# Mutating a nanobody against a DUF1801 protein

The target is a DUF1801 domain-containing protein from Maritimibacter, and the binder is a 117-residue nanobody.

Target sequence: MSMPDPHTEYLARLPADQCAALTALSARIRTRLPRAEACISYAMPAFRVTSSTGKPAIAAGFAAFTRHLGFYPFSGSIVPQLAPRLAKAGFKTSKSGVTFTPGHPLPDWALDDLIRLRLAEIG

Starting binder: QVQLVESGGGLVQSGDSLRLSCTASGRTFEDLAMGWYRQAPGKRRELVADILTKSLINYADSVKGRFTISRDNTKDTVYLQMNSLKPEDTAVYYCNAIDYDEMEDYWGKGTQVTVSS

The two are predicted to dock like this:
């Protein structure tokens, strides 16, 4: 019996361009977090990992808005560290998230650094 | 910081309708994920409905087909239209907002809905 993927219904309801962009992002996150469990957290698709002390933590999530998409490392301390470099690459940021669009996806270095820094926080 | 004010609760009879409203202030409303939760005496708070965009609306199974969530971004307000009310819908109804920029959620003080038989 296969386990339902809690992201499937969320993605299927999106406009086609957002669905395609977030499906691609999800695959890129899964490559970097191969043992993470797909879940819903803060009403968004998310990825749960287990820390070295056995505690669950959310390592990444994404959401669709009317006119943009967001990537969230689930920390208020990570995006600010990368904000100048992200801004030079054309991405708006907030304390906890990075805004992107289907036509301007996050580059690999951004996804690598956001996830690496979050995993370092989790331990 | 987001402040939420609910209104529209009251005492009604089984089969009646009510519309709850929740007005948000303090942040850009259209970027907030808005929701309604309820808590009956002696029970845990449970999700009733939430909305981010018109494509992203969820309902609890117990209210599907009877309740409708909607939002008016020009008035910074989320609504819950509650039709065919039953005594088991009796609860305090709470407005919730999730601010993804801060990764924080906010709660209203709640509005009482009481459905008599």
């Amino acid at each position: 019996m296969s386990m339902p993927d809690p992201h499937t219904e969320y993605l299927a309801r999106l406009p086609a361009d957002q669905c395609a962009a977030l499906t691609a992002l999800s695959a890129r996150i899964r490559t970097r977090l191969p043992r993470a469990e797909a879940c819903i957290s803060y009403a968004m698709p998310a990825f749960r990992v287990t820390s070295s002390t056995g505690k669950p933590a959310i390592a990444a999530g994404f959401a669709a808005f009317t006119r943009h998409l967001g990537f969230y490392p689930f920390s208020g301390s990570i995006v600010p560290q990368l904000a100048p470099r992200l801004a030079k690459a054309g991405f708006k940021t907030s304390k906890s998230g990075v805004t992107f669009t289907p036509g301007h996806p996050l580059p690999d270095w951004a996804l690598d650094d956001l996830i690496r820094l979050r995993l370092a926080e989790i331990g | 910081q987001v402040q939420l004010v609910e209104s529209g609760g009251g005492l009604v009879q089984s089969g009646d309708s009510l519309r709850l409203s929740c007005t948000a202030s303090g942040r850009t409303f259209e970027d907030l994920a808005m929701g309604w939760y309820r808590q009956a005496p002696g029970k845990r708070r449970e999700l009733v409905a939430d909305i981010l965009t018109k494509s992203l609306i969820n309902y609890a199974d117990s209210v599907k087909g009877r309740f409708t969530i909607s939002r008016d971004n020009t008035k910074d307000t989320v609504y819950l239209q509650m039709n065919s009310l039953k005594p088991e819908d009796t609860a305090v109804y709470y407005c919730n907002a999730i601010d993804y920029d801060e990764m924080e959620d906010y709660w209203g003080k709640g509005t009482q809905v009481t459905v008599s038989s």

Numbering runs sequentially along each chain, without an antibody scheme. All structures and changes in binding are computed predictions, not measurements.

The target site has a largely aromatic patch of Tyr42, Met44, Phe65, Tyr72 and Phe74. The binder's CDR3 loop covers it with Ile98, Tyr100 and Met103, and also meets the target's Ser94–Ser96 loop. CDR2 rests on target Phe65 and reaches Tyr10, Arg13 and Leu14, around the end of a helix.

Each variant is made from the running best, initially the starting binder, and its mutations carry forward only if it improves on that design.

## Tyr100→Leu

After Tyr100→Leu in CDR3, does the nanobody bind more or less avidly?

Result: Far less avidly, the prediction suggests. Tyrosine hydrogen-bonds to the backbone of target Tyr42 and nestles among Tyr42, Met44, Phe65 and Tyr72. With leucine, no reliable binding arrangement emerges, so hydrophobicity alone seems insufficient.

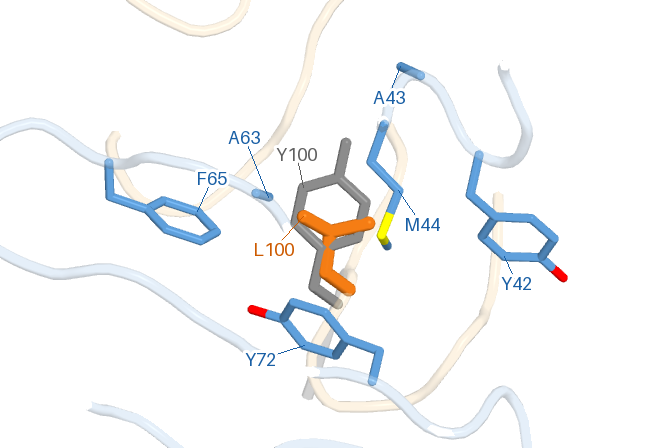
Tyr100→Leu near target Tyr42, Met44, Phe65 and Tyr72, with the old side chain gray, the new one orange and target residues blue. Only one of the repeated predictions is pictured each time, with dashes for its possible hydrogen bonds; the text counts only contacts that most of the models share.

## Ser55→Phe and Tyr100→Phe

How does Ser55→Phe with Tyr100→Phe compare with the running best?

Result: It is predicted to roughly match it. In CDR2, Phe55 rests on target Pro15, which serine only grazes. Binder Phe100 loses the hydrogen bond and packing with target Tyr42 but keeps Met44, Phe65 and Tyr72, while binder Glu30 gains a salt bridge to target Arg67. The ring may matter more than its hydroxyl, though the gains could mask a loss.

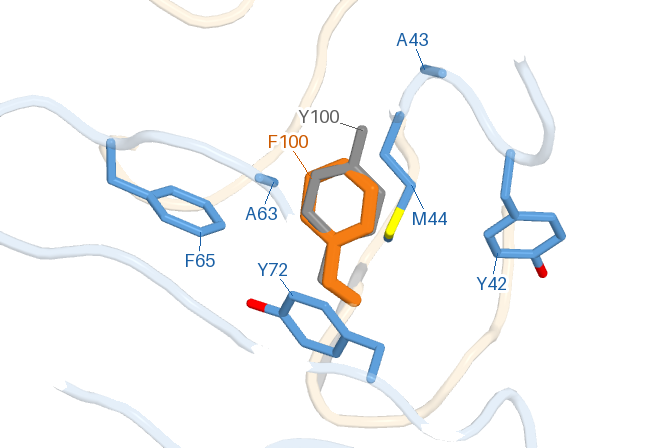
Tyr100→Phe beside target Tyr42, Met44, Phe65 and Tyr72.

## Ser55→Asp

Would ordering Ser55→Asp give us a better binder?

Result: No, we expect an equivalent one. Like serine, aspartate only brushes target Arg13 and Pro15. Its negative charge forms no salt bridge despite the nearby arginine.

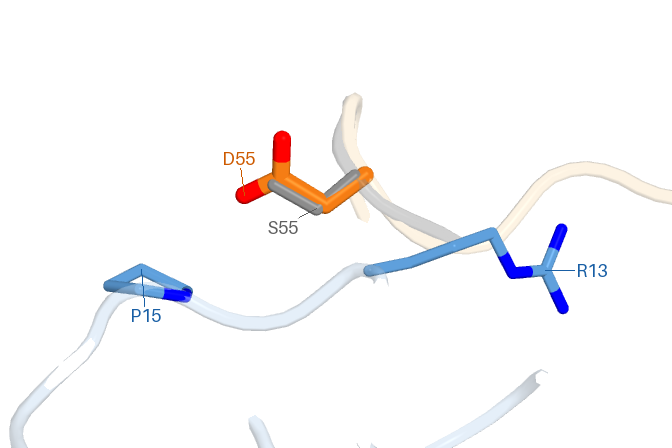
Ser55→Asp beside target Arg13 and Pro15.

## Ile98→Thr

Does Ile98→Thr in CDR3 make the binder stickier?

Result: No, it is modelled as less sticky. Both side chains touch target Tyr42, but the smaller, more polar threonine probably covers the ring less well. Binder Glu102 also loses its salt bridge to target Lys95, and binder Met103 its contact with target Met44.

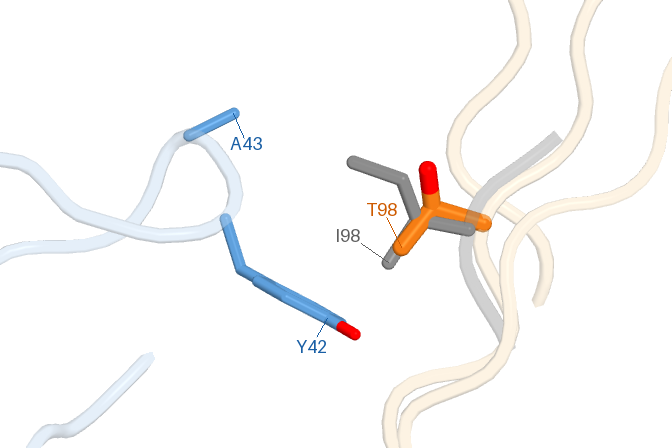
Ile98→Thr beside target Tyr42 and Ala43.

## Met103→Leu and Glu104→Lys

How do Met103→Leu and Glu104→Lys in CDR3 change affinity?

Result: They raise predicted affinity, and both carry forward. Leucine keeps methionine's backbone hydrogen bond to target Tyr42 and its packing against Tyr42 and Phe74, but here lacks its contacts with Met44, Tyr72 and Ser96. Binder residue 104 skims target Tyr42 either way, and the salt bridge to target Lys95 disappears. These contacts do not explain the gain, and neither mutation can claim it alone.

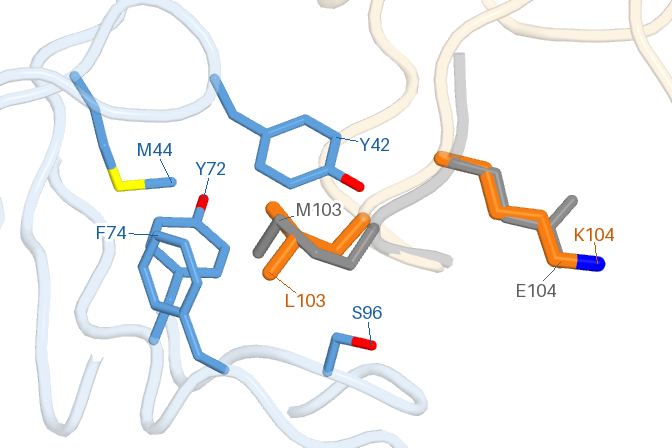
Met103→Leu and Glu104→Lys with target Tyr42, Met44, Tyr72, Phe74 and Ser96.

## Glu102→Met

After Glu102→Met in CDR3, is binding more or less avid?

Result: Less avid, by prediction. The backbone hydrogen bond to target Ser96 survives, and methionine adds packing against Lys95. Glutamate may suit that positively charged neighbour better even without a steady salt bridge.

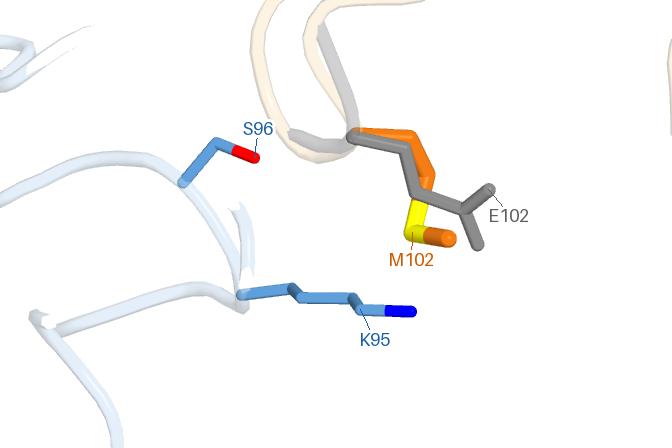
Glu102→Met beside target Lys95 and Ser96.

## Asp31→Ile and Leu103→Ile

How does Asp31→Ile with Leu103→Ile fare against the running best?

Result: It is predicted to underperform. In CDR1, Asp31 leans on target Phe65, which isoleucine hardly reaches. Binder Ile103 adds contacts with target Tyr72 and Ser96 but loses the backbone hydrogen bond to Tyr42. Either mutation could be responsible.

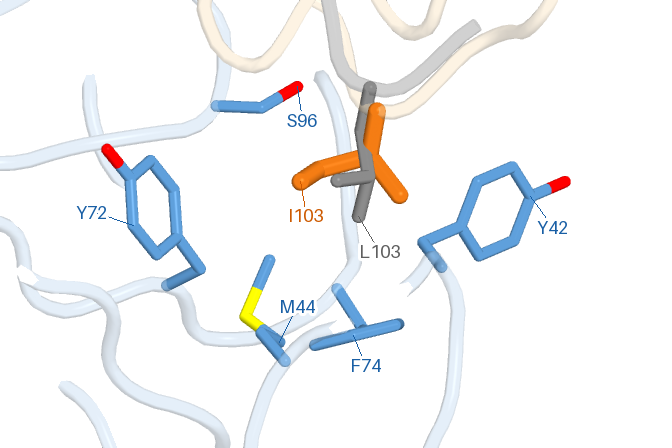
Leu103→Ile beside target Tyr42, Tyr72, Phe74 and Ser96.

## Tyr100→Asn

Would we get a better binder by ordering Tyr100→Asn?

Result: No, the prediction is a far worse one, with no dependable placement on the target. Asparagine can form hydrogen bonds, but is probably too short and polar to replace a ring lying against target Met44, Phe65 and Tyr72.

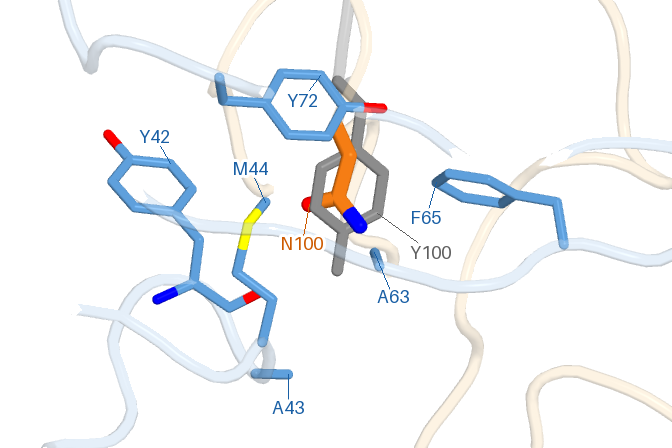
Tyr100→Asn beside target Tyr42, Met44, Phe65 and Tyr72.

## Leu103→Trp

Is the binder stickier with Leu103→Trp?

Result: No, it is computed to be far less sticky. Tryptophan keeps leucine's contacts and adds target Met44, Tyr72 and Ser96. Although new hydrogen bonds appear elsewhere, binder Asp101 and Glu102 lose their backbone hydrogen bonds to target Ser94 and Ser96, respectively. The bulky ring may push CDR3 out of register with that loop.

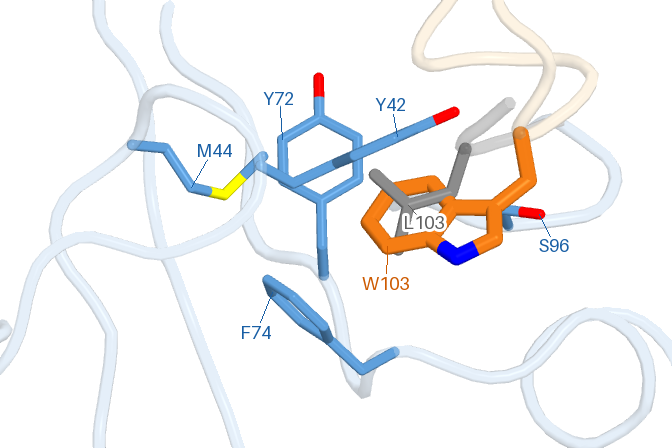
Leu103→Trp beside target Tyr42, Met44, Tyr72, Phe74 and Ser96.

## Tyr100→Arg

What does Tyr100→Arg do to affinity?

Result: It lowers predicted affinity. Arginine's long, flat-tipped side chain still lies in the aromatic patch, hydrogen-bonding to the backbone of target Ala43 instead of Tyr42. Some neighbouring contacts form, but binder Leu52 leaves target Phe65, and CDR3 loses backbone hydrogen bonds to target Ser94 and Ser96. Accommodating a charge here seems to disturb the surrounding fit.

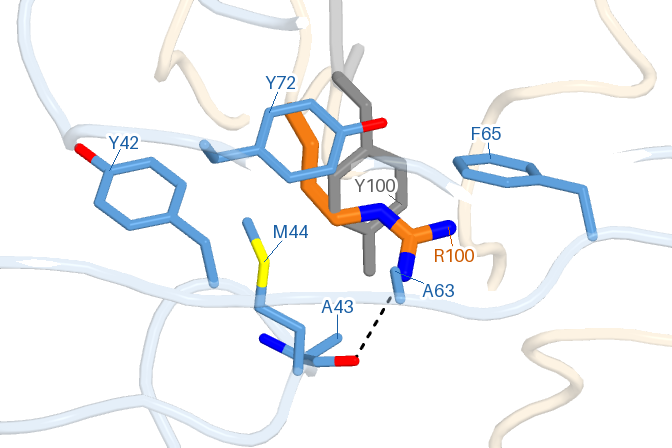
Tyr100→Arg beside target Tyr42, Ala43, Met44, Phe65 and Tyr72.

## Asp31→Val and Leu56→Ile

With Asp31→Val and Leu56→Ile, does the nanobody bind more or less avidly?

Result: Far less avidly, as modelled. Binder Val31 loses target Phe65, while Ile56 in CDR2 keeps target Leu14 but loses Tyr10. Binder Lys64 also comes near the like charge of target Arg13. Together these changes may outweigh a restored salt bridge to target Lys95.

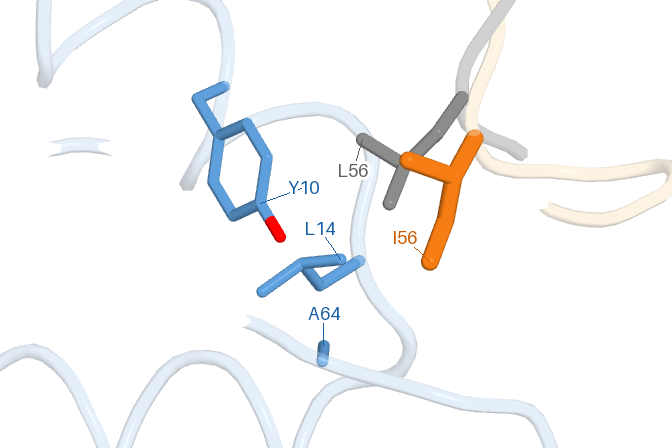
Leu56→Ile beside target Tyr10, Leu14 and Ala64.

## Glu30→Gln and Asp31→Trp

How does Glu30→Gln with Asp31→Trp in CDR1 compare with the running best?

Result: It is predicted to fall far short. Binder residue 30 loses its faint touch on target Thr66, and tryptophan, for all its size, only grazes target Phe65 where aspartate sits against it. These modest contact changes do not fully explain so large a drop.

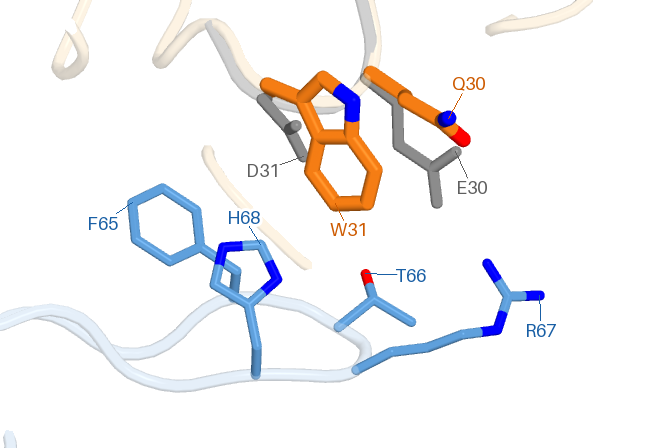
Glu30→Gln and Asp31→Trp with target Phe65, Thr66, Arg67 and His68.

## Leu103→Val

Would ordering Leu103→Val improve on the binder we have?

Result: No, we expect a far worse binder. Valine touches more of the aromatic patch than leucine but loses the backbone hydrogen bond to target Tyr42, as isoleucine does. Both branch right next to the backbone, which may hinder the conformation that bond needs.

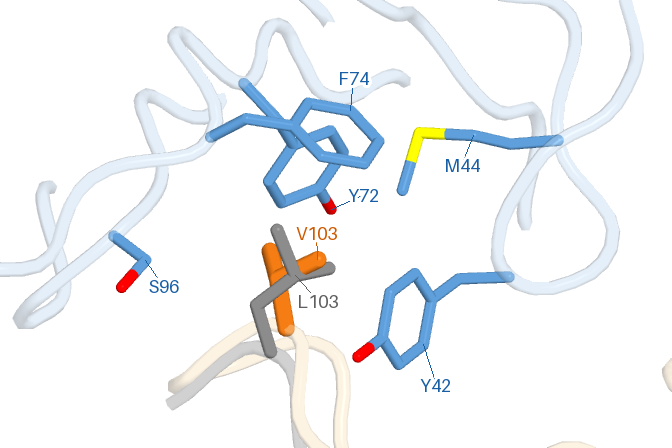
Leu103→Val beside target Tyr42, Met44, Tyr72, Phe74 and Ser96.

## Asp31→Gly and Leu103→Ile

Do Asp31→Gly and Leu103→Ile make the binder stickier?

Result: No, less sticky, by prediction. Glycine has no side chain to lay against target Phe65, and binder Ile103 again trades the backbone hydrogen bond to target Tyr42 for wider packing. This fits the branching idea, though the mutations' effects cannot be separated.

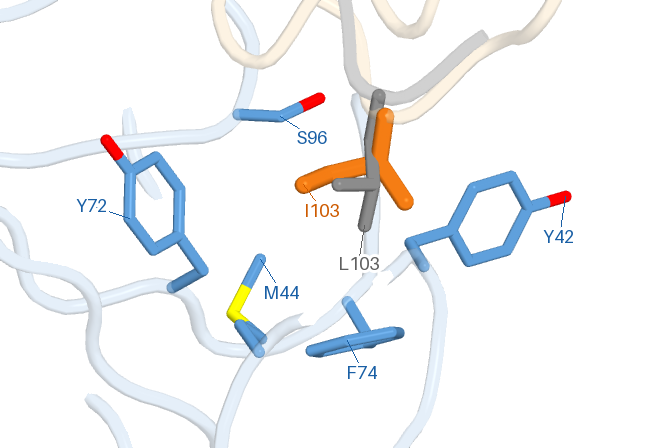
Leu103→Ile with target Tyr42, Met44, Tyr72 and Phe74.

## Asn58→Thr and Ile98→Glu

How does affinity respond to Asn58→Thr with Ile98→Glu?

Result: Predicted affinity falls sharply, and no trustworthy complex emerges. In the running best, Asn58 of CDR2 hydrogen-bonds to target Arg13, and binder Ile98 covers target Tyr42. Threonine may be too short for the first role, or glutamate too polar for the second.

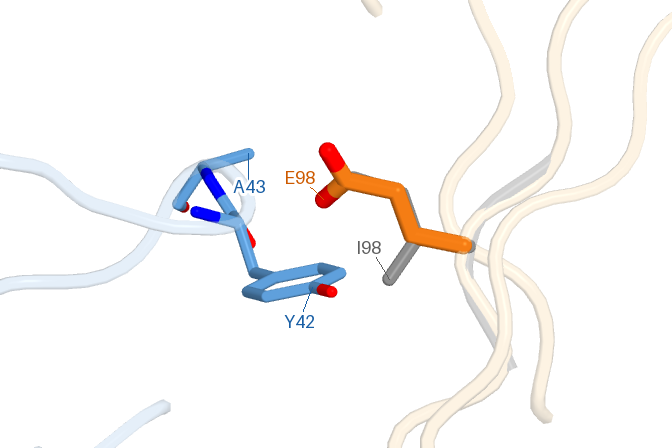
Ile98→Glu near target Tyr42 and Ala43, with the variant overlaid on the earlier design's pose.

## Ser55→Asn

After Ser55→Asn in CDR2, is the target bound more or less avidly?

Result: More avidly, the prediction suggests, and the mutation carries forward. Where serine only skims target Arg13 and Pro15, asparagine hydrogen-bonds to the Arg13 backbone. Its amide reaches farther than serine and, unlike aspartate, can donate a hydrogen bond, which plausibly explains the difference.

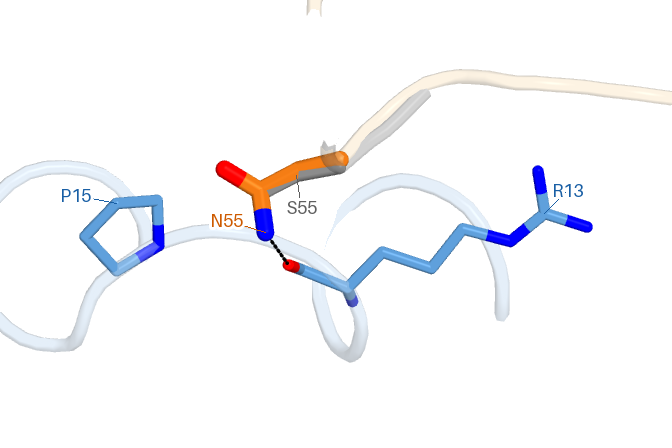
Ser55→Asn beside target Arg13 and Pro15.

## Ile98→Leu and Lys104→Leu

Where does Ile98→Leu with Lys104→Leu stand against the running best?

Result: It is expected to underperform. Binder residue 98 still rests on target Tyr42, and residue 104 still hardly meets it. Binder Tyr100 gains contacts with target Ala43 and Ala63, but binder Asp101 loses a backbone-to-backbone hydrogen bond with target Lys95. Either mutation might be shifting CDR3.

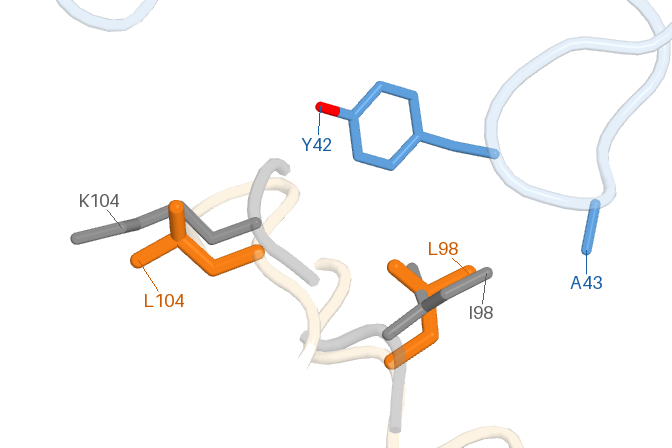
Ile98→Leu and Lys104→Leu with target Tyr42 and Ala43.

## Ala33→Arg

Would ordering Ala33→Arg in CDR1 give us a better binder?

Result: Yes, a better one is predicted, and the mutation carries forward. Alanine makes no lasting target contact, whereas arginine reaches target Ala43. Binder Leu103 also picks up target Tyr72. No salt bridge appears, so arginine's length may matter more than its charge.

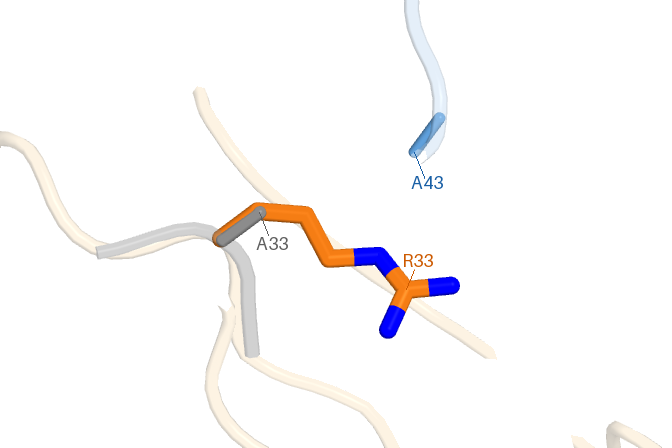
Ala33→Arg beside target Ala43.

## Asn55→Asp and Leu56→Val

Is the binder stickier with Asn55→Asp and Leu56→Val?

Result: No, it is modelled as less sticky. Aspartate lies against target Leu14 and Pro15 but loses the hydrogen bond to the Arg13 backbone, consistent with the need for a donor. The shorter valine keeps target Tyr10 and lets go of Leu14. Either loss may contribute.

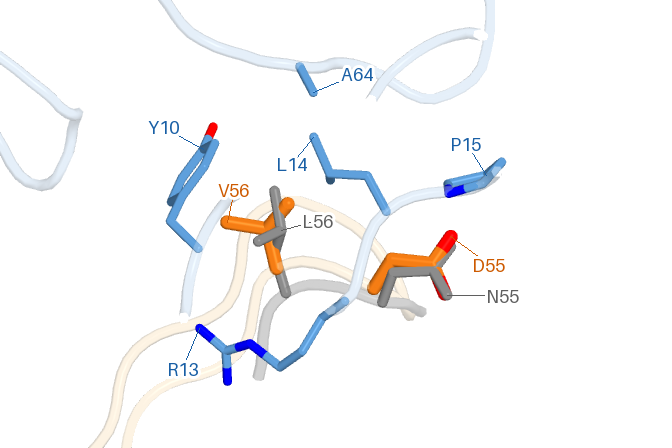
Asn55→Asp and Leu56→Val with target Tyr10, Arg13, Leu14 and Pro15.

## The overall best design

The best design carries Ala33→Arg, Ser55→Asn, Met103→Leu and Glu104→Lys. It is predicted to bind far better than the starting binder, and its interface is modelled with confidence.

Final binder: QVQLVESGGGLVQSGDSLRLSCTASGRTFEDLRMGWYRQAPGKRRELVADILTKNLINYADSVKGRFTISRDNTKDTVYLQMNSLKPEDTAVYYCNAIDYDELKDYWGKGTQVTVSS

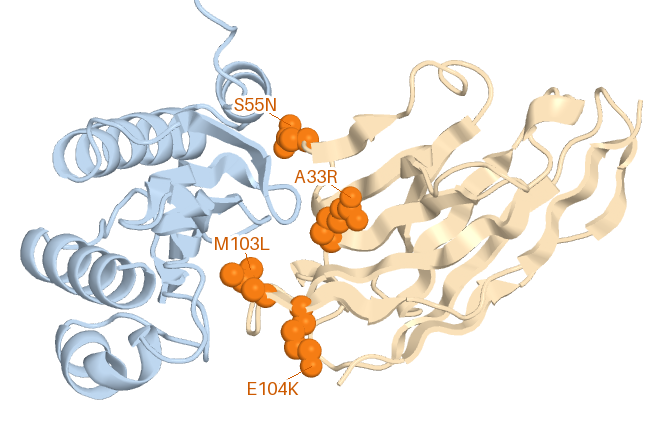
The whole final complex, with the target pale blue, the binder pale orange and side chains that differ from the start as orange spheres.

## What this target wants

At the aromatic patch, the predictions favor an aromatic ring at binder position 100, isoleucine at 98, and leucine at 103, introduced alongside lysine at 104. In the final complex, that leucine lies against target Tyr42, Met44, Tyr72, Phe74 and Ser96 while keeping its backbone hydrogen bond to Tyr42. Binder Asp101 and Glu102 hold the target's Ser94–Ser96 loop through their backbones.

Around the patch, the predictions favor binder Asn55 and Asn58 as hydrogen-bond partners for target Arg13, and binder Leu56 to span target Tyr10 and Leu14. Binder Asp31, Leu52 and Thr53 rest on target Phe65, and the long binder Arg33 reaches target Ala43.

In the binder, they disfavor leucine, asparagine or arginine at 100, tryptophan or valine at 103, threonine at 98 and methionine at 102. Replacing Asp31 or Leu56, or putting isoleucine at 103, also looks unfavorable, though that evidence comes only from paired mutations. Above all, the predictions warn against gaining side-chain contact at the cost of CDR3's backbone hydrogen bonds.